# A minibinder for the molybdopterin synthase sulfur carrier subunit

The target is the molybdopterin synthase sulfur carrier subunit from Scleractinia.

Target sequence: MEHVNNDSSEQVEVTVLFFAKSRELSEQRSAEIFIGKQLTGKDLISNIINNFPSLSGIQDSLVIAVNQNYIERDSLINFRGGEEVAVIPPISGG

Starting binder sequence: QSYREKLRERYEDVLTNPKFFKIVFETFKKEGSEKIMKTFADGIIAFAEEVGFDTSEIEKIRKNPSKNYKKLYRIYKKIYKKYKKKNQ

This is the structural model for those sequences.
Amino acid sequence: MEHVNNDSSEQVEVTVLFFAKSRELSEQRSAEIFIGKQLTGKDLISNIINNFPSLSGIQDSLVIAVNQNYIERDSLINFRGGEEVAVIPPISGG
Amino acid sequence: QSYREKLRERYEDVLTNPKFFKIVFETFKKEGSEKIMKTFADGIIAFAEEVGFDTSEIEKIRKNPSKNYKKLYRIYKKIYKKYKKKNQ
């Protein structure tokens, strides 16, 4: 059986950094996930929630940064692999 | 354990990373409630206490933090500078 490799989607590895409440909910400081090479900020957040469902309750409040640059949810992002994706919830007393 | 101590522990990784702190602080200046801005002030007070930085001005700002967000951010930067010096 010949295996024709059709690159309909190509993935890269990134490191997710969990800050504050997201660190508490995920129970880790960082993790590596595989994502598509081109995502909106909204798609990126969805990928993170799918990988870390414990974060679903704070999904709408998260601030995301890629290599220490703020990402708007409607921004289109091109990933090369090896990026740091910081997940930062807002400061909350409760 | 006090409320401010809990904030310091939970958000130490943000408070000690000024690029990430700036991102979060600037994001919430546009949409932040007075409650969120008071929480930022409490976190900054806790950070100040950790490094022995005078908190009296921050306590005044905490009464109306949204009106004084630029001053609050400037004080945060001074506290971080002191934090860096203590950890050399």
């Amino acid at each position: 059986m010949e295996h024709v490799n059709n690159d309909s989607s190509e993935q890269v590895e990134v490191t997710v950094l969990f800050f504050a409440k997201s660190r508490e909910l995920s129970e880790q400081r960082s993790a590596e996930i595989f994502i598509g090479k081109q995502l909106t900020g909204k798609d990126l957040i969805s990928n993170i929630i799918n990988n870390f469902p414990s974060l679903s309750g704070i999904q709408d409040s998260l601030v995301i940064a890629v290599n220490q640059n703020y990402i708007e949810r409607d921004s289109l992002i091109n990933f090369r692999g090896g990026e740091e994706v910081a997940v930062i919830p807002p400061i909350s007393g409760g | 354990q006090s409320y401010r101590e809990k904030l310091r522990e939970r958000y130490e990784d943000v408070l000690t990373n000024p690029k990430f702190f700036k991102i979060v602080f600037e994001t919430f200046k546009k949409e932040g409630s007075e409650k969120i801005m008071k929480t930022f002030a409490d976190g900054i007070i806790a950070f100040a206490e950790e490094v022995g930085f005078d908190t009296s001005e921050i306590e005044k700002i905490r009464k109306n933090p949204s009106k004084n967000y630029k001053k609050l951010y400037r004080i945060y930067k001074k506290i971080y500078k002191k934090y860096k010096k203590k950890n050399q």

All structures and binding outcomes described here are computed predictions, not measurements.

## Contact points on the binder's helices

What does Tyr11→Thr/Asp13→Ala do in the binder's first helix? Tyr11 rests against the target's Ala20 and Ile91 and hydrogen-bonds to the backbone of Pro90 and Ser92. Asp13 touches the target's Phe19, bonds to the Ala20 backbone and forms a salt bridge with Arg23.

The predicted effect is strongly negative, and the starting design remains the template, the best design so far. The variant cannot be placed reliably on the target. The shorter side chains probably give up polar anchors, though their shares cannot be separated.

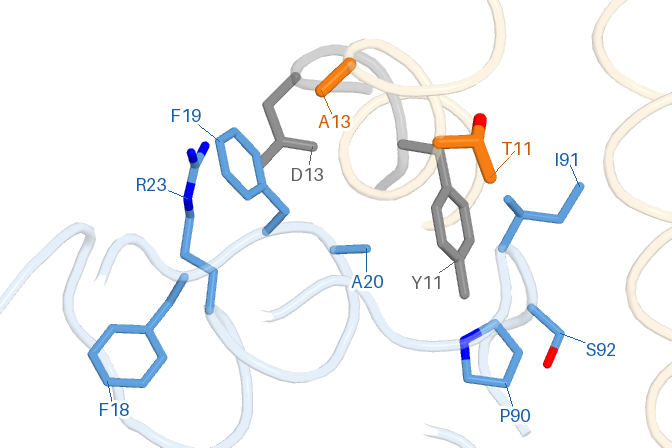
Tyr11→Thr/Asp13→Ala near the target's Ala20, Arg23 and Ile91, with old side chains gray, new ones orange and target residues blue. In every panel, a dashed line is a polar contact in that particular model; the description keeps to bonds found in a majority of the models.

How does Val24→Leu/Glu31→Lys fare in the second helix? Val24 touches the target's Ile88, while Glu31 has no lasting contact.

Here the predicted effect is strongly positive, and both mutations enter the template. Leu24 reaches the target's Val63 as well as Ile88, suggesting a better-filled hydrophobic patch. Lys31 finds no steady partner, but the charge reversal could still contribute.

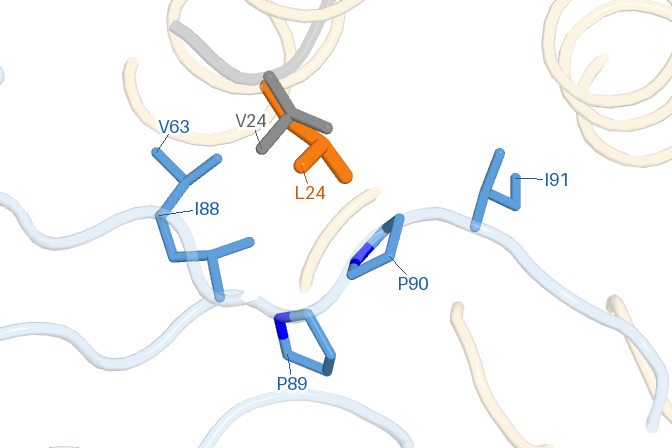
Val24→Leu beside the target's Val63 and Ile88.

What follows from Ile23→Gln/Thr39→Trp? Ile23 lies against the target's Gln68 and Tyr70, and Thr39, in the third helix, against its Ile91 and Ser92.

This round has a strongly negative predicted effect and is discarded. No dependable binding arrangement emerges. Glutamine may pack less well than isoleucine, or tryptophan may be too bulky.

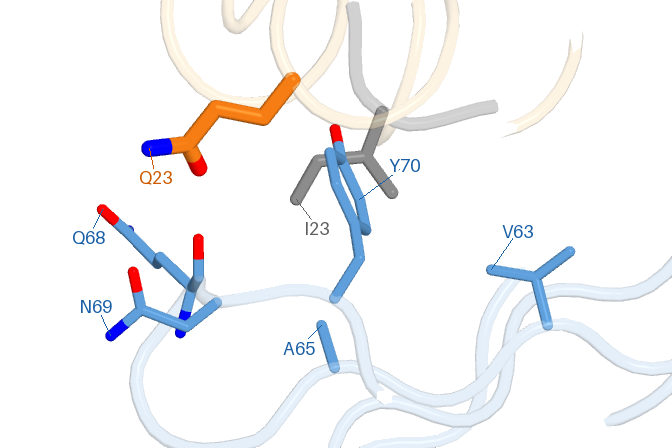
Ile23→Gln near the target's Gln68 and Tyr70.

What if position 23 stays hydrophobic, with Ile23→Phe/Thr39→Trp replacing those same residues?

The predicted effect is again strongly negative, and the template stands. With the complex still uncertain, the shared Trp39 is a natural suspect, although position 23 might tolerate neither replacement.

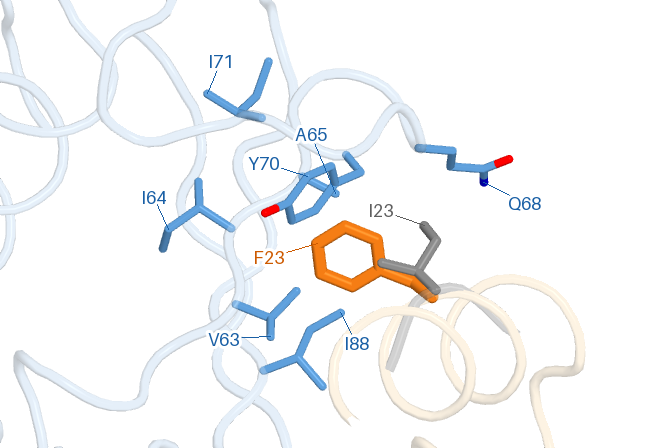
Ile23→Phe, overlaid on the template's pose, near the target's Val63, Gln68 and Tyr70.

## Around the target's Glu24 and Phe19

What happens with Lys6→Glu/Arg10→Gln? Lys6 hydrogen-bonds to the target's Gly93 backbone. Arg10 touches the target's Ala20, Lys21 and Glu24, forms a salt bridge with Glu24, and makes backbone hydrogen bonds involving Arg23 and Ser92. It also sits near Lys21's like charge.

The pair is dropped, with a strongly negative predicted effect. The binder's position becomes uncertain, plausibly because neither new side chain can reproduce the bonds of the long, positive original.

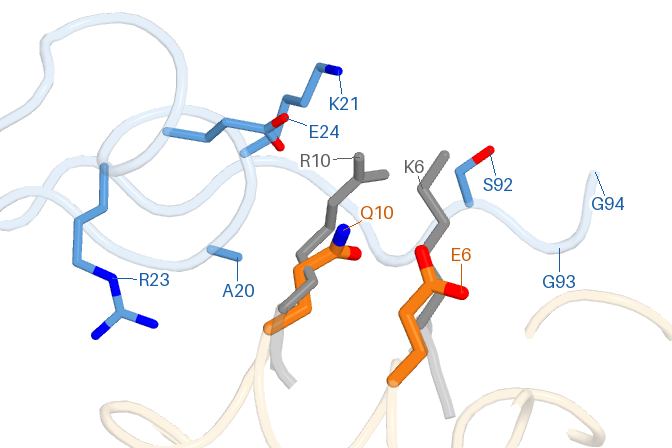
Lys6→Glu/Arg10→Gln near the target's Glu24, Ser92 and Gly93.

What does one hydroxyl change, in Phe20→Tyr? The binder's Phe20 sits among the target's Phe19, Gln68, Ala86 and Ile88.

The predicted effect is positive, so Tyr20 joins the template. The ring keeps its neighbors and adds a hydrogen bond to the target's Glu84. Since nothing else is mutated, the hydroxyl earns the credit, most likely through that bond.

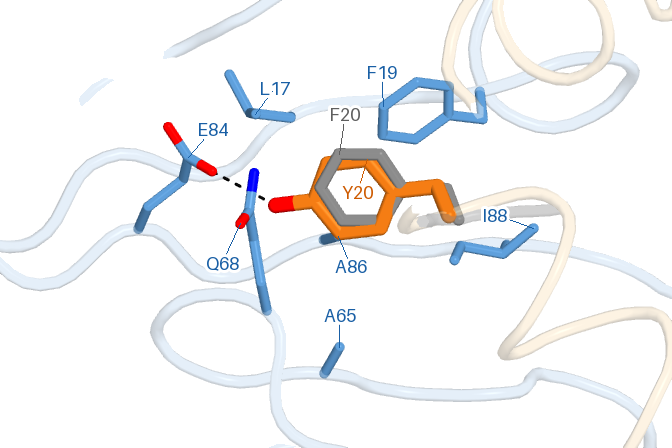
Phe20→Tyr among the target's Phe19, Glu84 and Ile88.

How does the binder respond to Tyr3→Arg/Arg10→Leu? Tyr3 leans on the target's Gly93. Arg10 retains its partners, including Glu24, and now also bonds to the target's Gly94 backbone.

A strongly negative predicted effect leaves the template unchanged. Arg3 only grazes the target's Gly93 and Gly94. Leu10 keeps the Ala20 contact and the backbone bond with Arg23, but loses the salt bridge. The binder's Leu7 and Tyr11 also lose packing around the target's Ser92, suggesting a looser hold on its C-terminal tail.

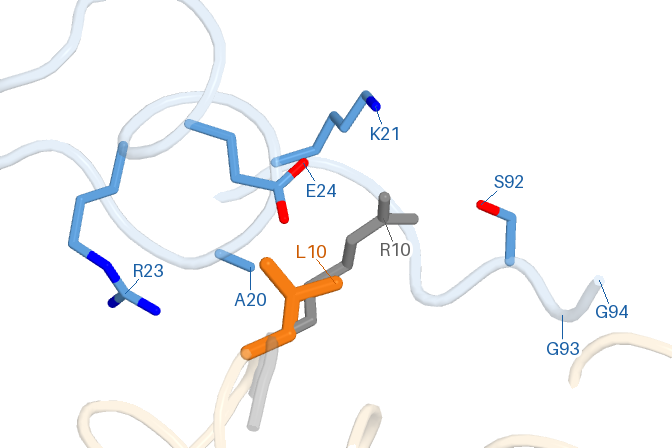
Arg10→Leu near the target's Ala20, Arg23 and Glu24.

And Arg10→Gln/Ile36→Tyr? Arg10 links the target's Glu24 to its tail, while Ile36, in the third helix, just brushes the target's Ile91.

The predicted effect is strongly negative, and neither mutation is kept. Gln10 still touches the target's Glu24, but without a salt bridge or bonds to the tail. Tyr36 meets the target's Pro90 and the binder's Leu24 gains Ile91, yet this packing apparently cannot compensate. Tyr36 could also carry its own cost.

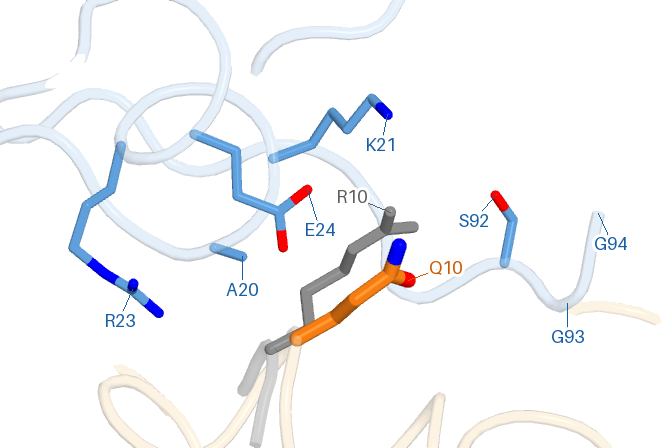
Arg10→Gln near the target's Glu24, Ser92 and Gly94.

## Around the target's Ile88 and Ala20

What comes of Val14→Leu/Gly43→Leu? Val14, in the first helix, touches the target's Phe19. Gly43, in the third, has no regular partner.

Both mutations are carried forward, as the predicted effect is positive. Leu14 spans the target's Phe19 and Ile88, and Leu43 lightly touches Ile91. The binder's Tyr20, Ile23 and Phe28 gain contacts with the target's Leu17, Ile88 and Pro89, respectively, though Arg10 loses Lys21 and Ser92. Fuller hydrophobic packing may explain the gain, and replacing glycine may also steady the helix.

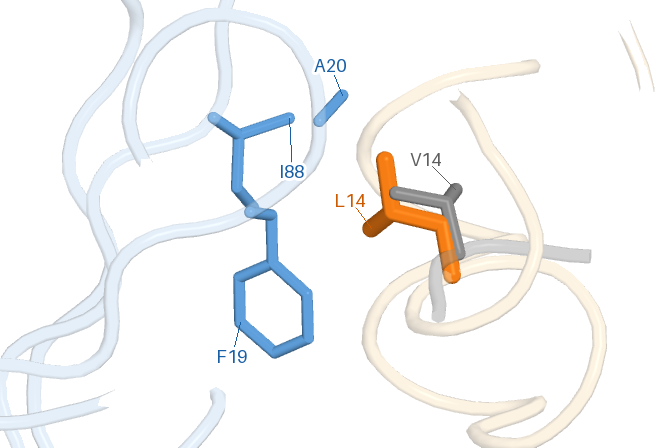
Val14→Leu beside the target's Phe19 and Ile88.

What is the result of Ile23→Val/Lys29→Glu? Ile23 now rests on the target's Gln68 and Ile88, while Lys29 makes no persistent contact.

The predicted effect is strongly negative, so the template holds. Val23 keeps both neighbors and adds the target's Ala65, and Glu29 stays unengaged. The binder's Lys19 loses its hydrogen bond to the target's Gln68, and Phe28 loses Pro89. These modest changes do not readily explain so large a drop.

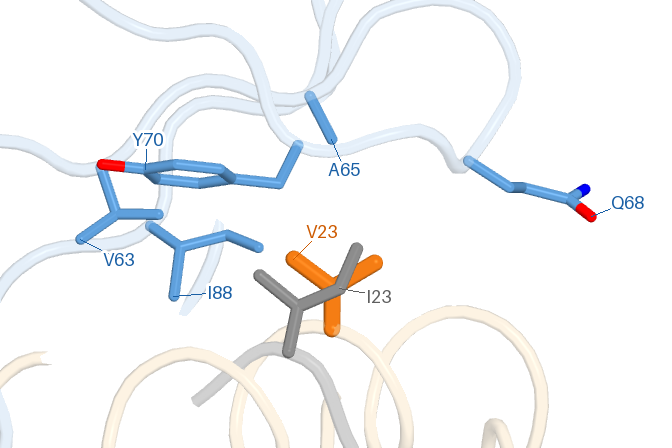
Ile23→Val near the target's Ala65, Gln68 and Ile88.

What does Arg10→Val do alone? In this template, Arg10 touches the target's Ala20, has a backbone bond with Arg23 and pairs with Glu24.

Its predicted effect is negative, and arginine stays. Val10 retains only the Ala20 contact, and the binder's Tyr11 loses its bond to the target's Ser92. Every replacement tried here removes the salt bridge, which suggests that it outweighs any repulsion from the target's Lys21.

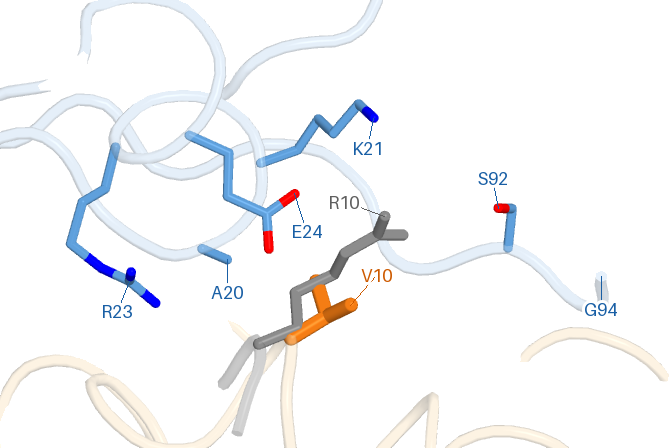
Arg10→Val near the target's Ala20, Lys21 and Glu24.

## Along the target's Ile91 and Val63

How does Thr27→Val/Thr39→Asn turn out? Thr27 contacts the target's Val63, and Thr39 its Ile91.

The predicted effect is negative, and both threonines remain. Val27 adds the target's Tyr70, while Asn39 keeps Ile91 and hydrogen-bonds to its backbone. However, the binder's Lys19 loses its bond to Gln68, Ile23 loses Ile88 and Phe28 loses Pro89. The gains may come at the expense of the second helix's fit.

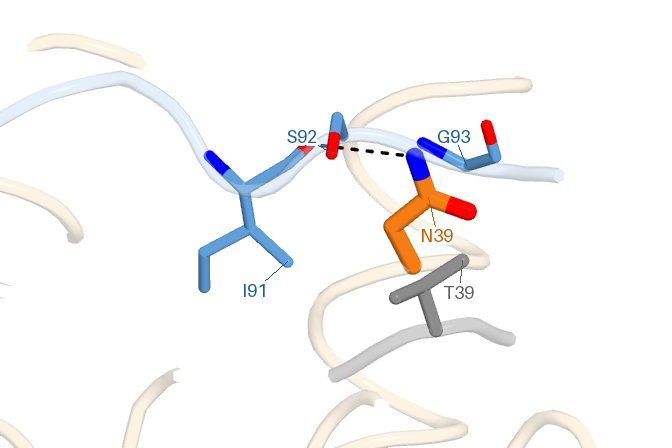
Thr39→Asn beside the target's Ile91 and Ser92.

What about Tyr11→Asn? The tyrosine lies on the target's Ala20 and Ile91 and bonds to the backbone at Pro90 and Ser92.

This mutation is set aside, its predicted effect being negative. Asn11 keeps only Ile91. Like threonine earlier, it is probably too short to provide both the ring's packing and the hydroxyl's reach.

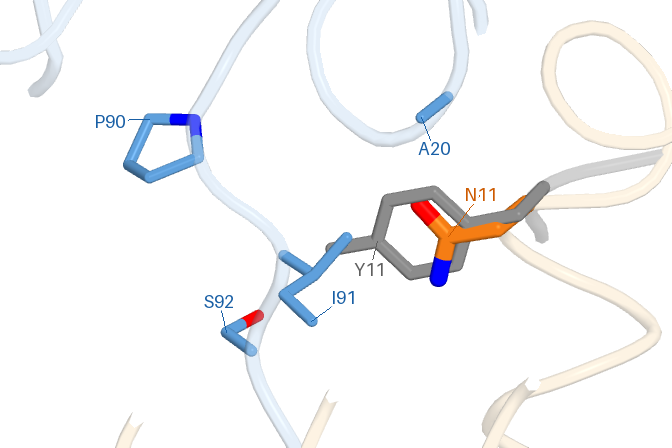
Tyr11→Asn near the target's Ala20, Pro90, Ile91 and Ser92.

What does Thr39→Asn do by itself, replacing the threonine that touches the target's Ile91?

The predicted effect is negative, so the template keeps Thr39. Asn39 again bonds to the target's Ile91 backbone, and the binder's Arg10 regains Ser92, but Ile23 and Phe28 again lose Ile88 and Pro89. An extra hydrogen bond seemingly cannot repay disturbed packing elsewhere.

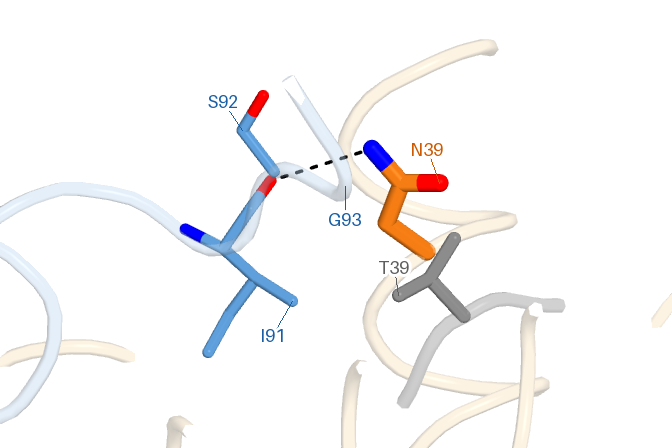
Thr39→Asn near the target's Ile91, Ser92 and Gly93.

Does Tyr11→Asn/Phe53→Ile behave differently from Tyr11→Asn alone? Tyr11 bridges the target's Ala20 and its tail, whereas Phe53, in a binder loop, makes no stable target contact.

Once more the predicted effect is negative, and the template is retained. Asn11 only skims the target's Ala20 and Ile91, and Ile53 gains no partner. Losing the tyrosine is probably enough to explain the result.

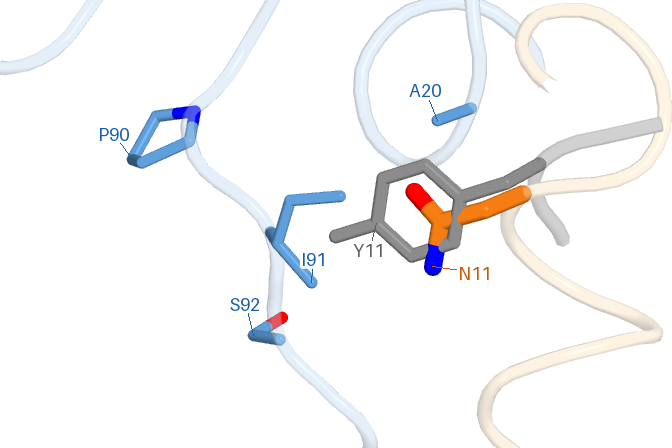
Tyr11→Asn near the target's Ala20 and Ile91.

What does Ile23→Val/Thr39→Asn yield? Ile23 contacts the target's Gln68 and Ile88, and Thr39 its Ile91.

The predicted effect is negative, and the pair is not adopted. Val23 adds the target's Ala65 and Tyr70, and Asn39 makes its backbone bond, but the binder's Lys19 loses its bond to Gln68 and Phe28 loses Pro89. Asn39 is unfavorable alone, so valine's share is unclear. The milder drop than with Ile23→Val/Lys29→Glu hints that Glu29 contributed there.

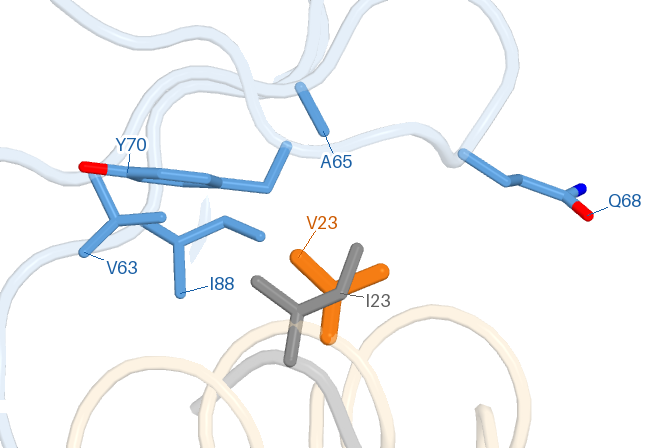
Ile23→Val near the target's Ala65, Gln68, Tyr70 and Ile88.

## The whole interface

The best design carries Val14→Leu/Phe20→Tyr/Val24→Leu/Glu31→Lys/Gly43→Leu. It is predicted to bind far better than the start, with a confidently modelled interface.

Final binder sequence: QSYREKLRERYEDLLTNPKYFKILFETFKKKGSEKIMKTFADLIIAFAEEVGFDTSEIEKIRKNPSKNYKKLYRIYKKIYKKYKKKNQ

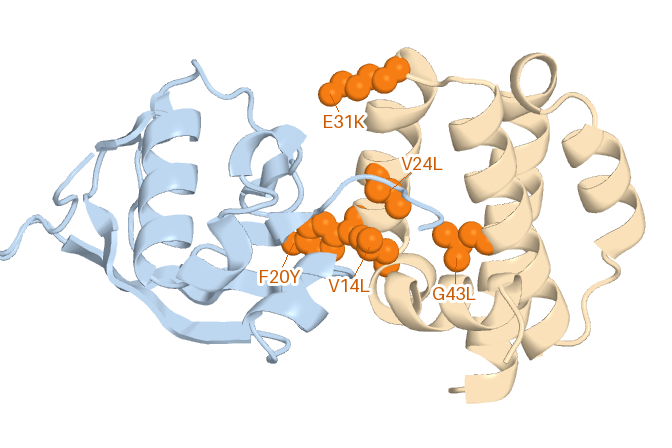
The final complex, with the target pale blue, the binder pale orange and side chains that differ from the start as orange spheres.

The predictions favor a binder that covers the target's Phe19, Val63 and Ile88 through Ile91 with hydrophobic side chains. Leucines at binder positions 14 and 24 suit this surface, although each arrives with a second mutation, and Ile23, Phe28 and Phe40 complete the cover. Position 20 favors tyrosine, which packs while reaching the target's Glu84.

On the first helix, the predictions favor Arg10 against the target's Glu24 and Tyr11 against its tail backbone. Asp13 pairs with the target's Arg23, though it is never tested alone. Threonine is preferred at binder position 39, beside the target's Ile91.

The predictions disfavor uncharged replacements for Arg10, short side chains at 11 and asparagine at 39. Tryptophan at 39 and replacements for Ile23 also fare poorly, but are tested only in combinations. New contacts appear most useful when they leave the surrounding hydrophobic packing intact.